# An antibody Fv against an HPA2-related acetyltransferase

The surface covered by this antibody Fv combined a helical stretch, mixing hydrophobic and charged side chains, with a neighbouring strand and loop. It belonged to a target annotated as histone acetyltransferase HPA2 and related acetyltransferase, and our sequence may be a single domain of it.

The target: MSTYYFVAASERFLTHTDRLEEVFQERLYNYSRAGKPIDFWLVKNPKFLQLDTFQLMISAIPSPTASIISTDEKFIEFLKLRLEFVVKGTFESKNSNSHAILTSIE

The starting antibody: VH: EVQLVESGPALVKPTQTLTLTCSFSGFSSSAADSVVSWIRQPPGKALEWLALIASIGDLLYITYSSSLKTRLTISKDTSKSQVVLTMTNMDPVDTATYYCARGIQTDGRFRPAFGLWGRGTLVTVSS VL: QPVLTQPPSASGTPGQRVTISCSGSSSSLRNAIVSWYQQVPGTAPKLLIYGNNKRPSGVPDRFSGSKSATSASLAISGLQSEDEADYYCAALYSSDDSPIVFGGGTKLTVL

Predicted structure:
Amino acid sequence: MSTYYFVAASERFLTHTDRLEEVFQERLYNYSRAGKPIDFWLVKNPKFLQLDTFQLMISAIPSPTASIISTDEKFIEFLKLRLEFVVKGTFESKNSNSHAILTSIE
Amino acid sequence: EVQLVESGPALVKPTQTLTLTCSFSGFSSSAADSVVSWIRQPPGKALEWLALIASIGDLLYITYSSSLKTRLTISKDTSKSQVVLTMTNMDPVDTATYYCARGIQTDGRFRPAFGLWGRGTLVTVSS
Amino acid sequence: QPVLTQPPSASGTPGQRVTISCSGSSSSLRNAIVSWYQQVPGTAPKLLIYGNNKRPSGVPDRFSGSKSATSASLAISGLQSEDEADYYCAALYSSDDSPIVFGGGTKLTVL
Repeated sequence: MSTYYFVAASERFLTHTDRLEEVFQERLYNYSRAGKPIDFWLVKNPKFLQLDTFQLMISAIPSPTASIISTDEKFIEFLKLRLEFVVKGTFESKNSNSHAILTSIE
Repeated sequence: EVQLVESGPALVKPTQTLTLTCSFSGFSSSAADSVVSWIRQPPGKALEWLALIASIGDLLYITYSSSLKTRLTISKDTSKSQVVLTMTNMDPVDTATYYCARGIQTDGRFRPAFGLWGRGTLVTVSS
Repeated sequence: QPVLTQPPSASGTPGQRVTISCSGSSSSLRNAIVSWYQQVPGTAPKLLIYGNNKRPSGVPDRFSGSKSATSASLAISGLQSEDEADYYCAALYSSDDSPIVFGGGTKLTVL
């Protein structure tokens, strides 16, 4: 059982924001240096949003929707503070394998 | 077809913990995606939502009525096709019929709009 | 926690149209999803309306729902004697604190 944290916004916003690209590149670099496995992902139209409760959370967000998902709560809190106009949330997963969660999300 | 059946004690003493089980039948439920909720109704009174568990693939989403959150635990046992509700520190005001209900799935969405209900089980809390 | 207010009772005669209201006392329904339930005494509730205005399979089209920013309504046209029951609205909110709330219920009497 693992807790996942996320921010959600339009796919266009999350894929075309220079500030986000810089954040991702810096984080990837630091992970590579530390030999740390990747624990954050950009997911387009994630399946967890099929629950109406999450659909309500994103109701003001233009379709199509995307999400940045991580097991690192502090990273998602940082993204929420840094990025304007994103929605933050959490979900639980029975599977802590990062490969299996990407399949389940999609 | 698909049926929900609530089970648990008919009588509980004050301060005891209530455990209720919602059993599913009539479909392959061990891995089935679902949204399940517990709702109660005191005799002659309104429906009151208690808790919800959504299990969609590996997603697990649980939420509780804020006024009862500290007393409630909801879980799903997929090996037995059951959803379990535990409510601590029972009081006579908790006397009610307890229902489990399943949300409908429409338009590619899992909805907390409950289209399938159990028959309910009356739980009386008395000395 | 949000509160949904319904009139405690409503009545009508066969063939008439009756509406039952549901309003939020302290919060807007603008970003809520409303559903409606019918409960015949002694039985479990039955879903009549979901997604504010959609009917599940098997619910007659004489039942209809609507929602504004401040209230929701269930309309029953062509009223029949078997429509005598209790009616509940429920709202789904985006809040993590009690996202689902039921109204107090309306007892409909068919004269």

Every structure and binding outcome here came from computational prediction, and nothing was measured at the bench. I will number each chain sequentially, without an antibody scheme, and mark binder residues as heavy or light. Unmarked residues are the target's.

At the outset, heavy CDR-H2 lay along the strand at Glu92, CDR-H3 met Gln50 to Asp52, and the light chain reached Leu56. Each mutant was built on the best design so far, the reference, and compared with it.

## Around Asp52

The first mutant paired heavy R109M with light I33L. Heavy Arg109 had formed a salt bridge with Asp52 and touched Gln55, while light Ile33 rested against Asp52 and Leu56. The modelled interaction got stronger, and this became the reference. Heavy Met109 lay across Gln50, Leu51, Asp52 and Gln55, and light Leu33 kept its predecessor's partners. Broader packing may have repaid the lost charge pair.

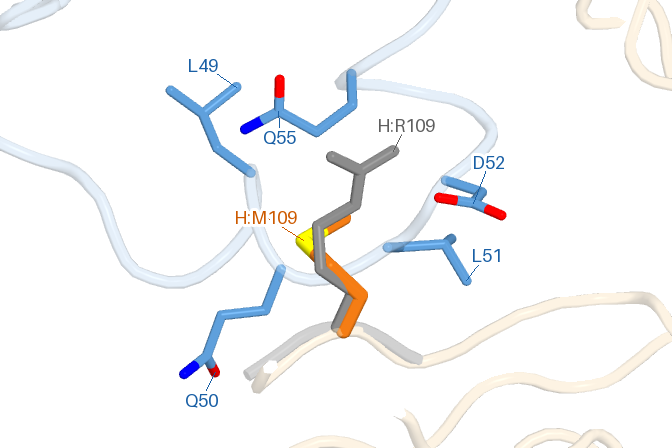
Heavy R109M beside Gln50, Leu51, Asp52 and Gln55, with the old side chain gray, the new one orange and target residues blue. Throughout, dashed lines are the polar contacts of just the one model drawn; the discussion ignores those that don't recur across predictions.

## The Lys94 loop and the light-chain edge

Next came heavy S55Y, G57I and D58V. All three original residues had hydrogen-bonded to Lys94, and heavy Asp58 also met Ser93 and Asn95. These swaps were predicted to diminish binding sharply, and the antibody could not be placed reliably. Added bulk and the loss of a flexible glycine may have distorted CDR-H2.

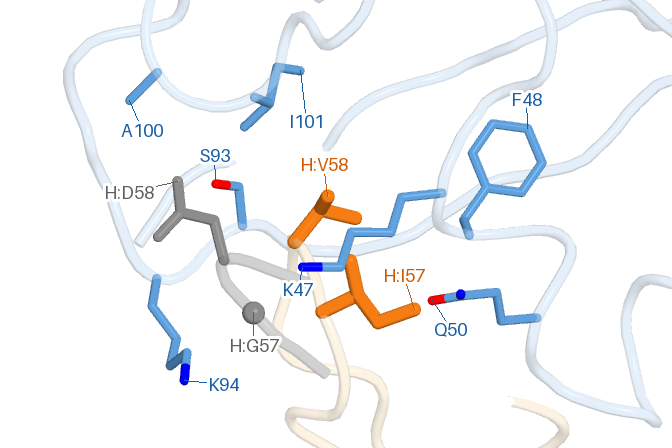
Heavy D58V and G57I laid onto the earlier pose, near Lys47, Phe48, Ser93 and Lys94.

Heavy S55N was then combined with light L92I and D96L. Heavy Ser55 had bonded to Lys94, light Leu92 touched Asp52, and light Asp96 grazed Met57 and Thr90. The modelled interaction became far weaker. With no trustworthy arrangement to inspect, we cannot say which swap mattered.

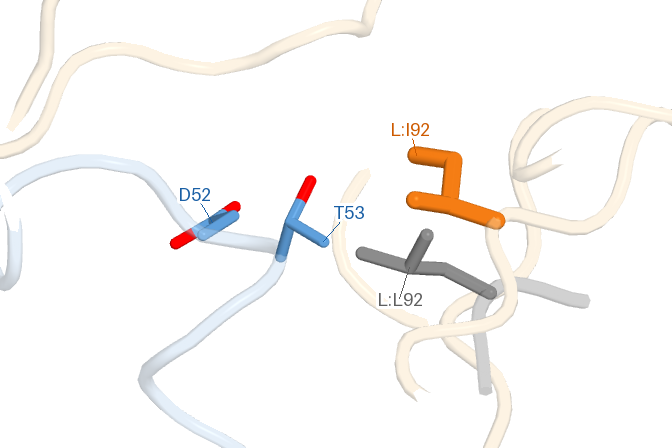
Light L92I next to Asp52 and Thr53.

Another mutant carried heavy G57Y with light L33V and S94W. The glycine's backbone had bonded to Lys94, the leucine met Asp52 and Leu56, and the serine met Leu56 and Met57. Predicted binding fell steeply. The docking was again uncertain, so crowding by the two new aromatic side chains is only a guess.

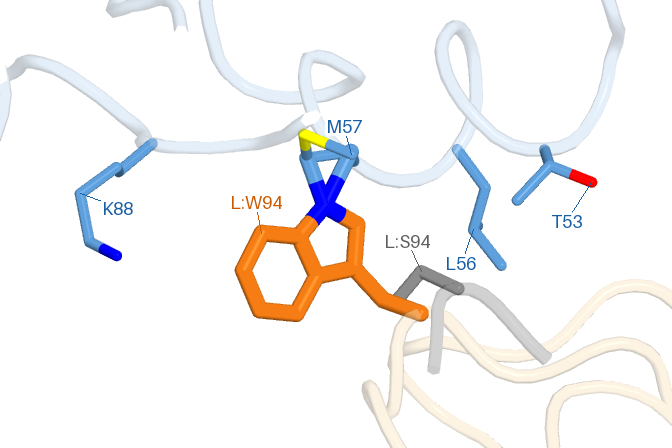
Light S94W with Thr53, Leu56, Met57 and Lys88.

## The strand at Phe91 and Glu92

Heavy L59V and L60E changed two adjacent leucines. The first had sat against Phe48 and Phe91, while the second touched Met1 and paired backbones with Glu92. The modelled interaction grew much stronger, giving us a new reference.

Heavy Val59 kept both phenylalanines and added Ile105. Heavy Glu60 preserved the backbone pairing and made a salt bridge with Lys94. Elsewhere, heavy Asp33 paired with Lys47 and heavy Ile56 moved from Leu51 to Lys47 and Phe48, although some hydrogen bonds to Lys94 disappeared. A strand-friendly valine and a complementary charge plausibly seated the loop better, but neither swap was tested alone.

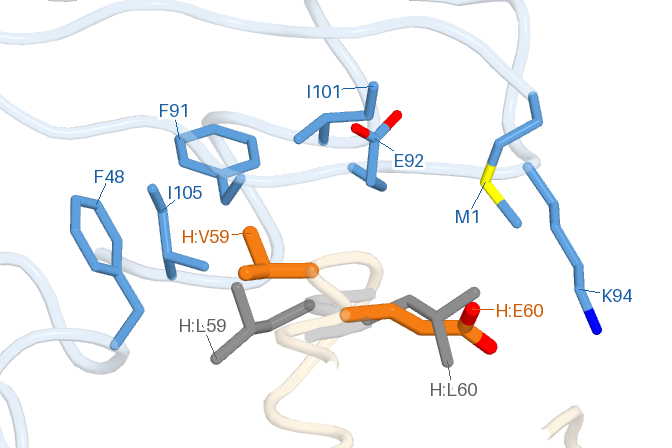
Heavy L59V and L60E among Phe48, Phe91, Glu92, Lys94 and Ile105.

## The helical face from Gln50 to Leu56

The following mutant brought together heavy M109R, heavy P112I and light L33I. In the reference, the methionine touched Gln50 and Gln55, the proline Leu51, and the leucine Asp52 and Leu56. The combination was predicted to boost binding and was carried forward.

Heavy Arg109 regained its Asp52 salt bridge and hydrogen-bonded to Gln55, while the light position kept its partners. Heavy Ile112 contacted Leu51 and Asp52 and bonded to Asp52 through its backbone, perhaps using the amide hydrogen that proline lacks. Notice that two of these swaps undid the first mutant. Either the isoleucine outweighed them, or their value had changed with their surroundings.

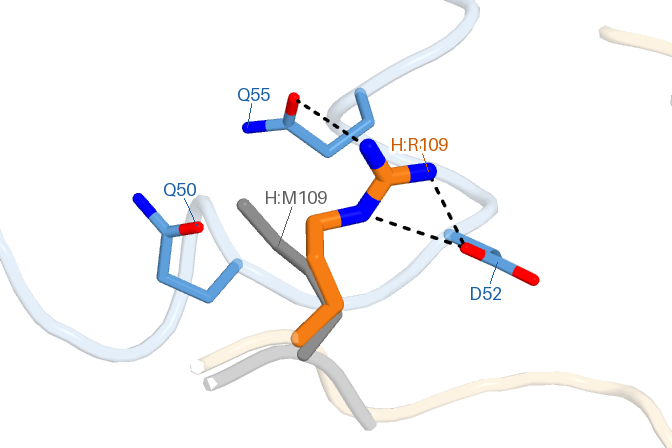
Heavy M109R facing Gln50, Asp52 and Gln55.

## Lys47, Phe48 and their surroundings

Heavy I56M and E60T arrived with light L92H. Heavy Ile56 had covered Lys47 and Phe48, heavy Glu60 held Glu92 and Lys94, and light Leu92 met Asp52 and Leu56. A much weaker modelled interaction resulted. The methionine shifted to Phe48 and Leu51 and the histidine hydrogen-bonded to Thr53, but the threonine only skimmed the strand. The new bonds apparently could not make up for the lost backbone pairing and salt bridge.

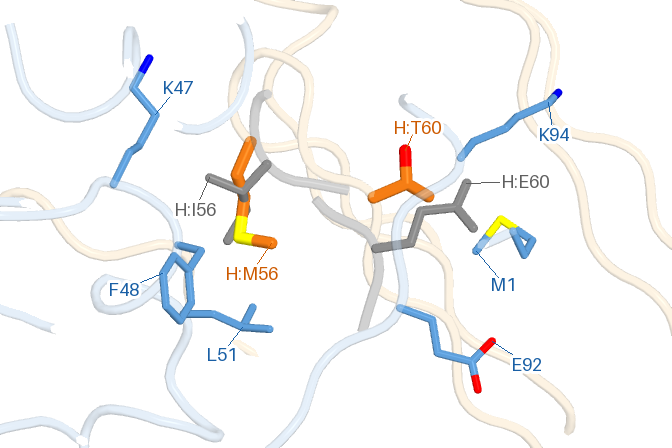
Heavy E60T and I56M with Lys47, Phe48, Leu51, Glu92 and Lys94.

In heavy I56W, G108T and R109L, the residues replaced were the isoleucine on Lys47 and Phe48, a glycine brushing Gln50, and the arginine on Asp52 and Gln55. This set was predicted to diminish binding. Heavy Trp56 added Leu51, heavy Thr108 stayed marginal, and heavy Leu109 touched Gln50 and Gln55 without a salt bridge. The first mutant had tolerated losing that bridge, so another loss, heavy Val59's contact with Phe48, may have contributed.

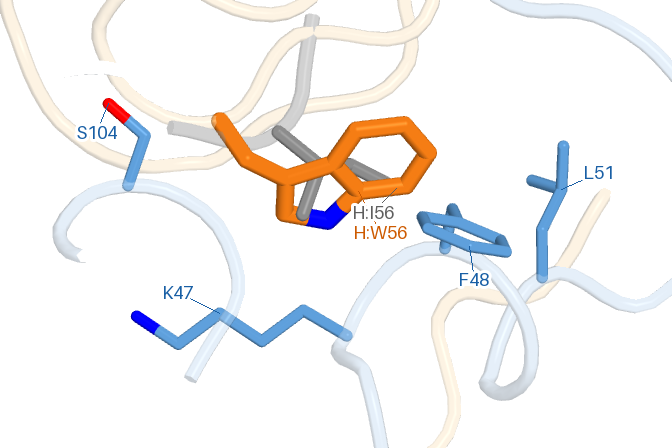
Heavy I56W beside Lys47, Phe48, Leu51 and Ser104.

Heavy I56T and G108A altered the same isoleucine on Lys47 and Phe48 and the same glycine near Gln50. Here the modelled interaction weakened greatly. Both new residues made only glancing contact, while heavy Asp58 lost Asn95 and heavy Val59 lost Ile105. A smaller, polar threonine may have given the loop too little support.

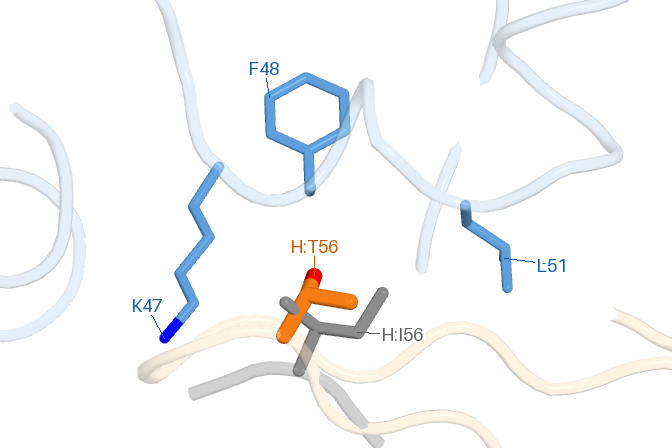
Heavy I56T near Lys47, Phe48 and Leu51.

## The rim and the strand edge

Heavy G57P and G108N went in with light L92I. The glycines had lightly touched Ser104 and Gln50, respectively, and the leucine lay against Asp52 and Leu56. Binding was predicted to drop substantially. Both heavy positions remained peripheral, light Ile92 merely grazed Thr53 and Leu56, and the Lys47 salt bridge and Asn95 hydrogen bond vanished. Stiffer loops or the isoleucine's different branching could have been responsible.

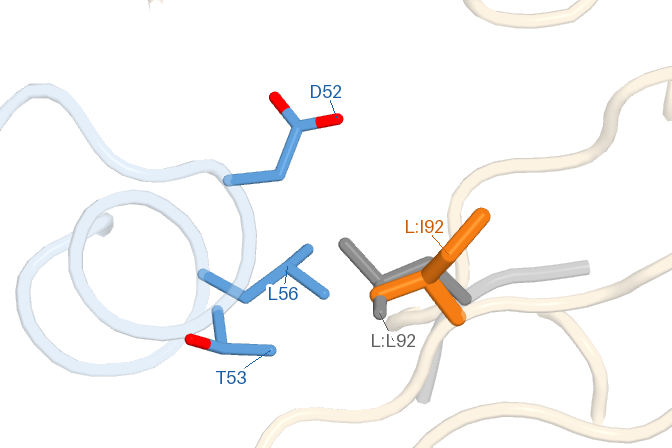
Light L92I alongside Asp52, Thr53 and Leu56.

Back at the strand, heavy V59L and E60P replaced the valine touching Phe48, Phe91 and Ile105 and the glutamate holding Glu92 and Lys94. The modelled interaction got far weaker, with no dependable placement. Leucine had been accommodated in the starting design, so suspicion falls on proline, which offers neither a backbone hydrogen donor nor a charge.

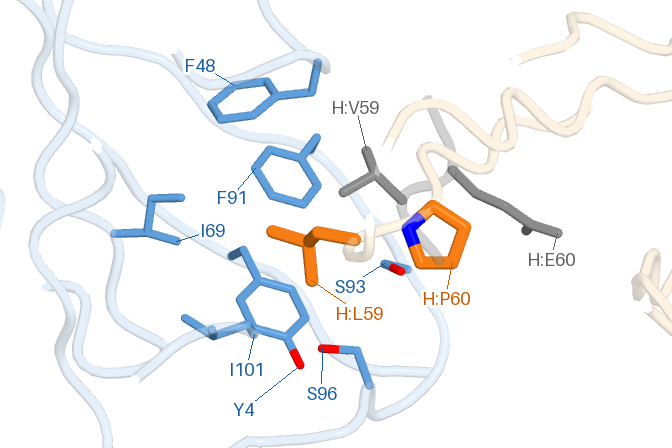
Heavy V59L and E60P with Phe48, Phe91, Ser93 and Ile101.

## Leu56, Asp52 and Lys47

Light A32L, L92R and S94G formed the next mutant. The alanine and serine had just reached Leu56, while the leucine contacted both Asp52 and Leu56. Together they were predicted to diminish binding severely. Light Arg92 made a salt bridge with Asp52, light Leu32 found no consistent partner, and light Gly94 stayed marginal. Heavy Tyr61 lost Phe54 and heavy Phe110 lost Lys47, suggesting that the new charge pair came with poorer packing elsewhere.

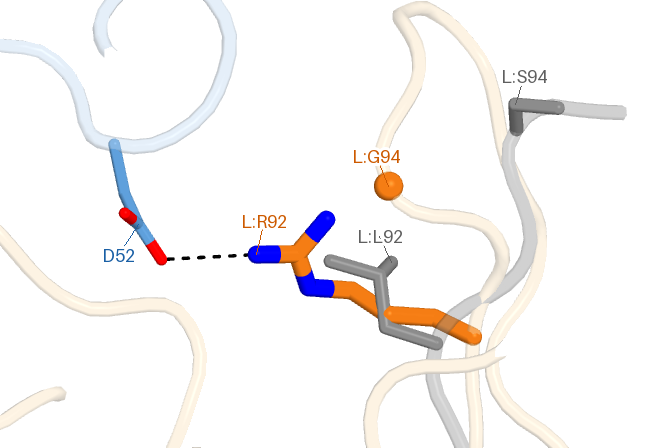
Light L92R and S94G near Asp52, with the old binder laid onto the new pose.

Heavy G57R and F110L replaced the glycine skimming Ser104 and a phenylalanine that covered Lys47, Gln50 and Leu51 while bonding to the backbones of Gln50 and Asp52. The modelled interaction came out much weaker. Heavy Leu110 retained those bonds but packed only against Leu51, and heavy Arg57 brought a positive charge close to Lys47. Repulsion and reduced coverage probably both counted.

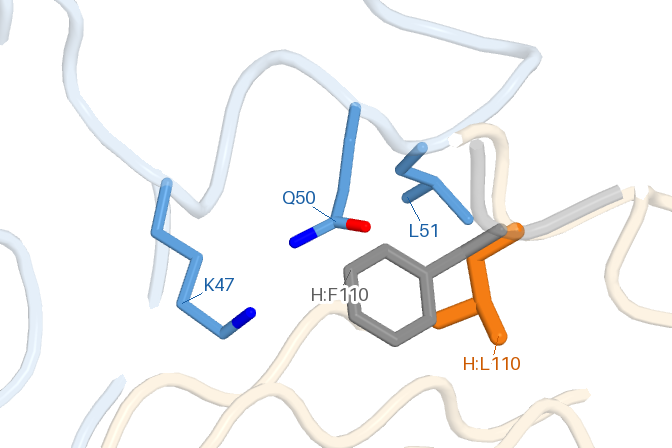
Heavy F110L beside Lys47, Gln50 and Leu51.

## From Asn95 across to Phe54

With heavy A54S and D58E, the changes fell on an alanine against Leu51 and an aspartate contacting Ser93, Asn95, Ile101 and Ser104. Predicted binding was essentially unchanged, and the reference stayed. Heavy Ser54 still met Leu51, and heavy Glu58 kept the packing and backbone bonds but lacked the hydrogen bond to Asn95. That bond therefore seemed dispensable here.

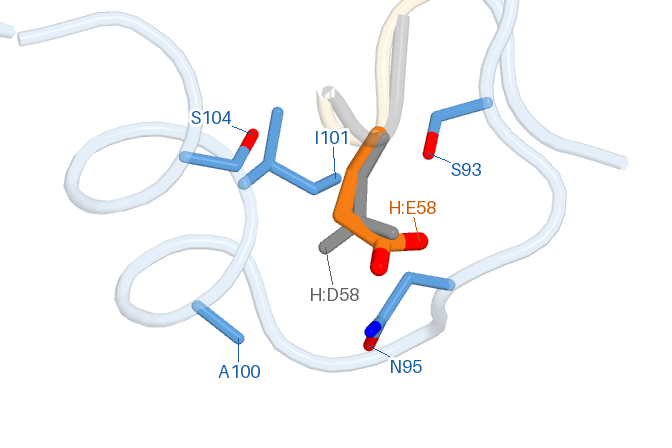
Heavy D58E among Ser93, Asn95, Ile101 and Ser104.

Heavy Y61K, G108P and R111K replaced a tyrosine spanning Leu51, Thr53 and Phe54, the glycine near Gln50, and an arginine against Asp52. The modelled interaction weakened markedly, and the antibody shifted. Heavy Lys61 exchanged Leu51 for hydrogen bonds to Thr90, heavy Pro108 had no lasting contact, and heavy Lys111 formed a salt bridge with Asp52. These polar gains may not have offset the missing aromatic ring and the contacts lost at Lys47, Phe48 and Leu51.

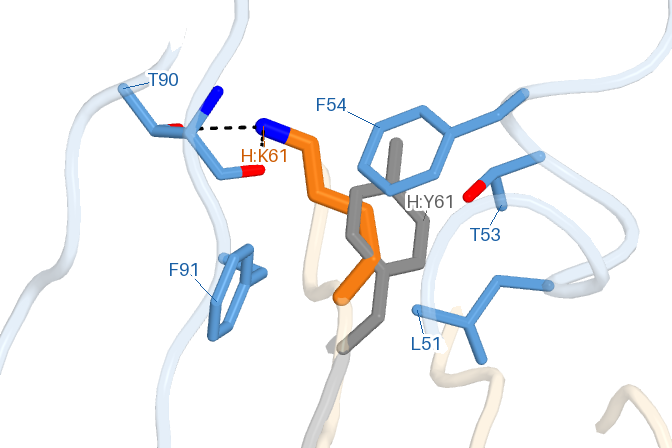
Heavy Y61K with Leu51, Thr53, Phe54 and Thr90.

## The whole interface

The best design was the reference established by heavy M109R, heavy P112I and light L33I. It differed from the start only by heavy L59V, L60E and P112I, yet its modelled interaction was far stronger, and its interface was confidently predicted.

Its sequence: VH: EVQLVESGPALVKPTQTLTLTCSFSGFSSSAADSVVSWIRQPPGKALEWLALIASIGDVEYITYSSSLKTRLTISKDTSKSQVVLTMTNMDPVDTATYYCARGIQTDGRFRIAFGLWGRGTLVTVSS VL: QPVLTQPPSASGTPGQRVTISCSGSSSSLRNAIVSWYQQVPGTAPKLLIYGNNKRPSGVPDRFSGSKSATSASLAISGLQSEDEADYYCAALYSSDDSPIVFGGGTKLTVL

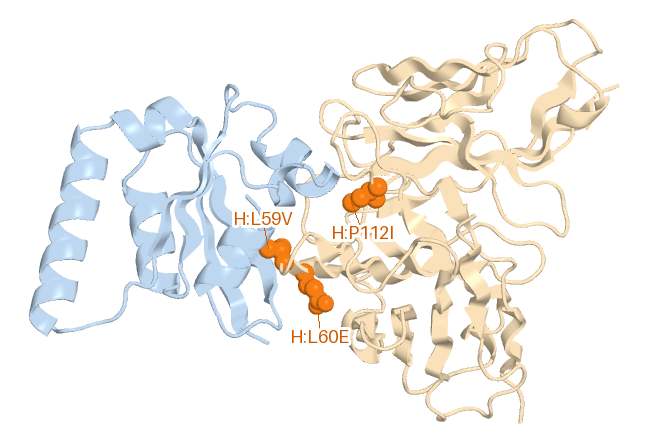
The final complex, target pale blue and binder pale orange, with side chains that differ from the start as orange spheres.

So what did this target want? Along the strand, the predictions favored a compact hydrophobic residue at heavy 59, against Phe48, Phe91 and Ile105, and an acid at heavy 60 that could reach Lys94 while pairing backbones with Glu92. Either acid served at heavy 58.

On the helical face, they favored heavy Ile56 over Phe48, heavy Asp33 opposite Lys47, and aromatic rings at heavy 61 and 110 around Leu51. Asp52 was best surrounded by heavy Arg109, the backbone of heavy Ile112, and aliphatic light Ile33 and Leu92.

The predictions argued against proline at heavy 60, positive charge near Lys47, replacing the glycines at heavy 57 and 108, and trading established packing for a new polar bond. Because the swaps always came in groups, each of these preferences remains an inference.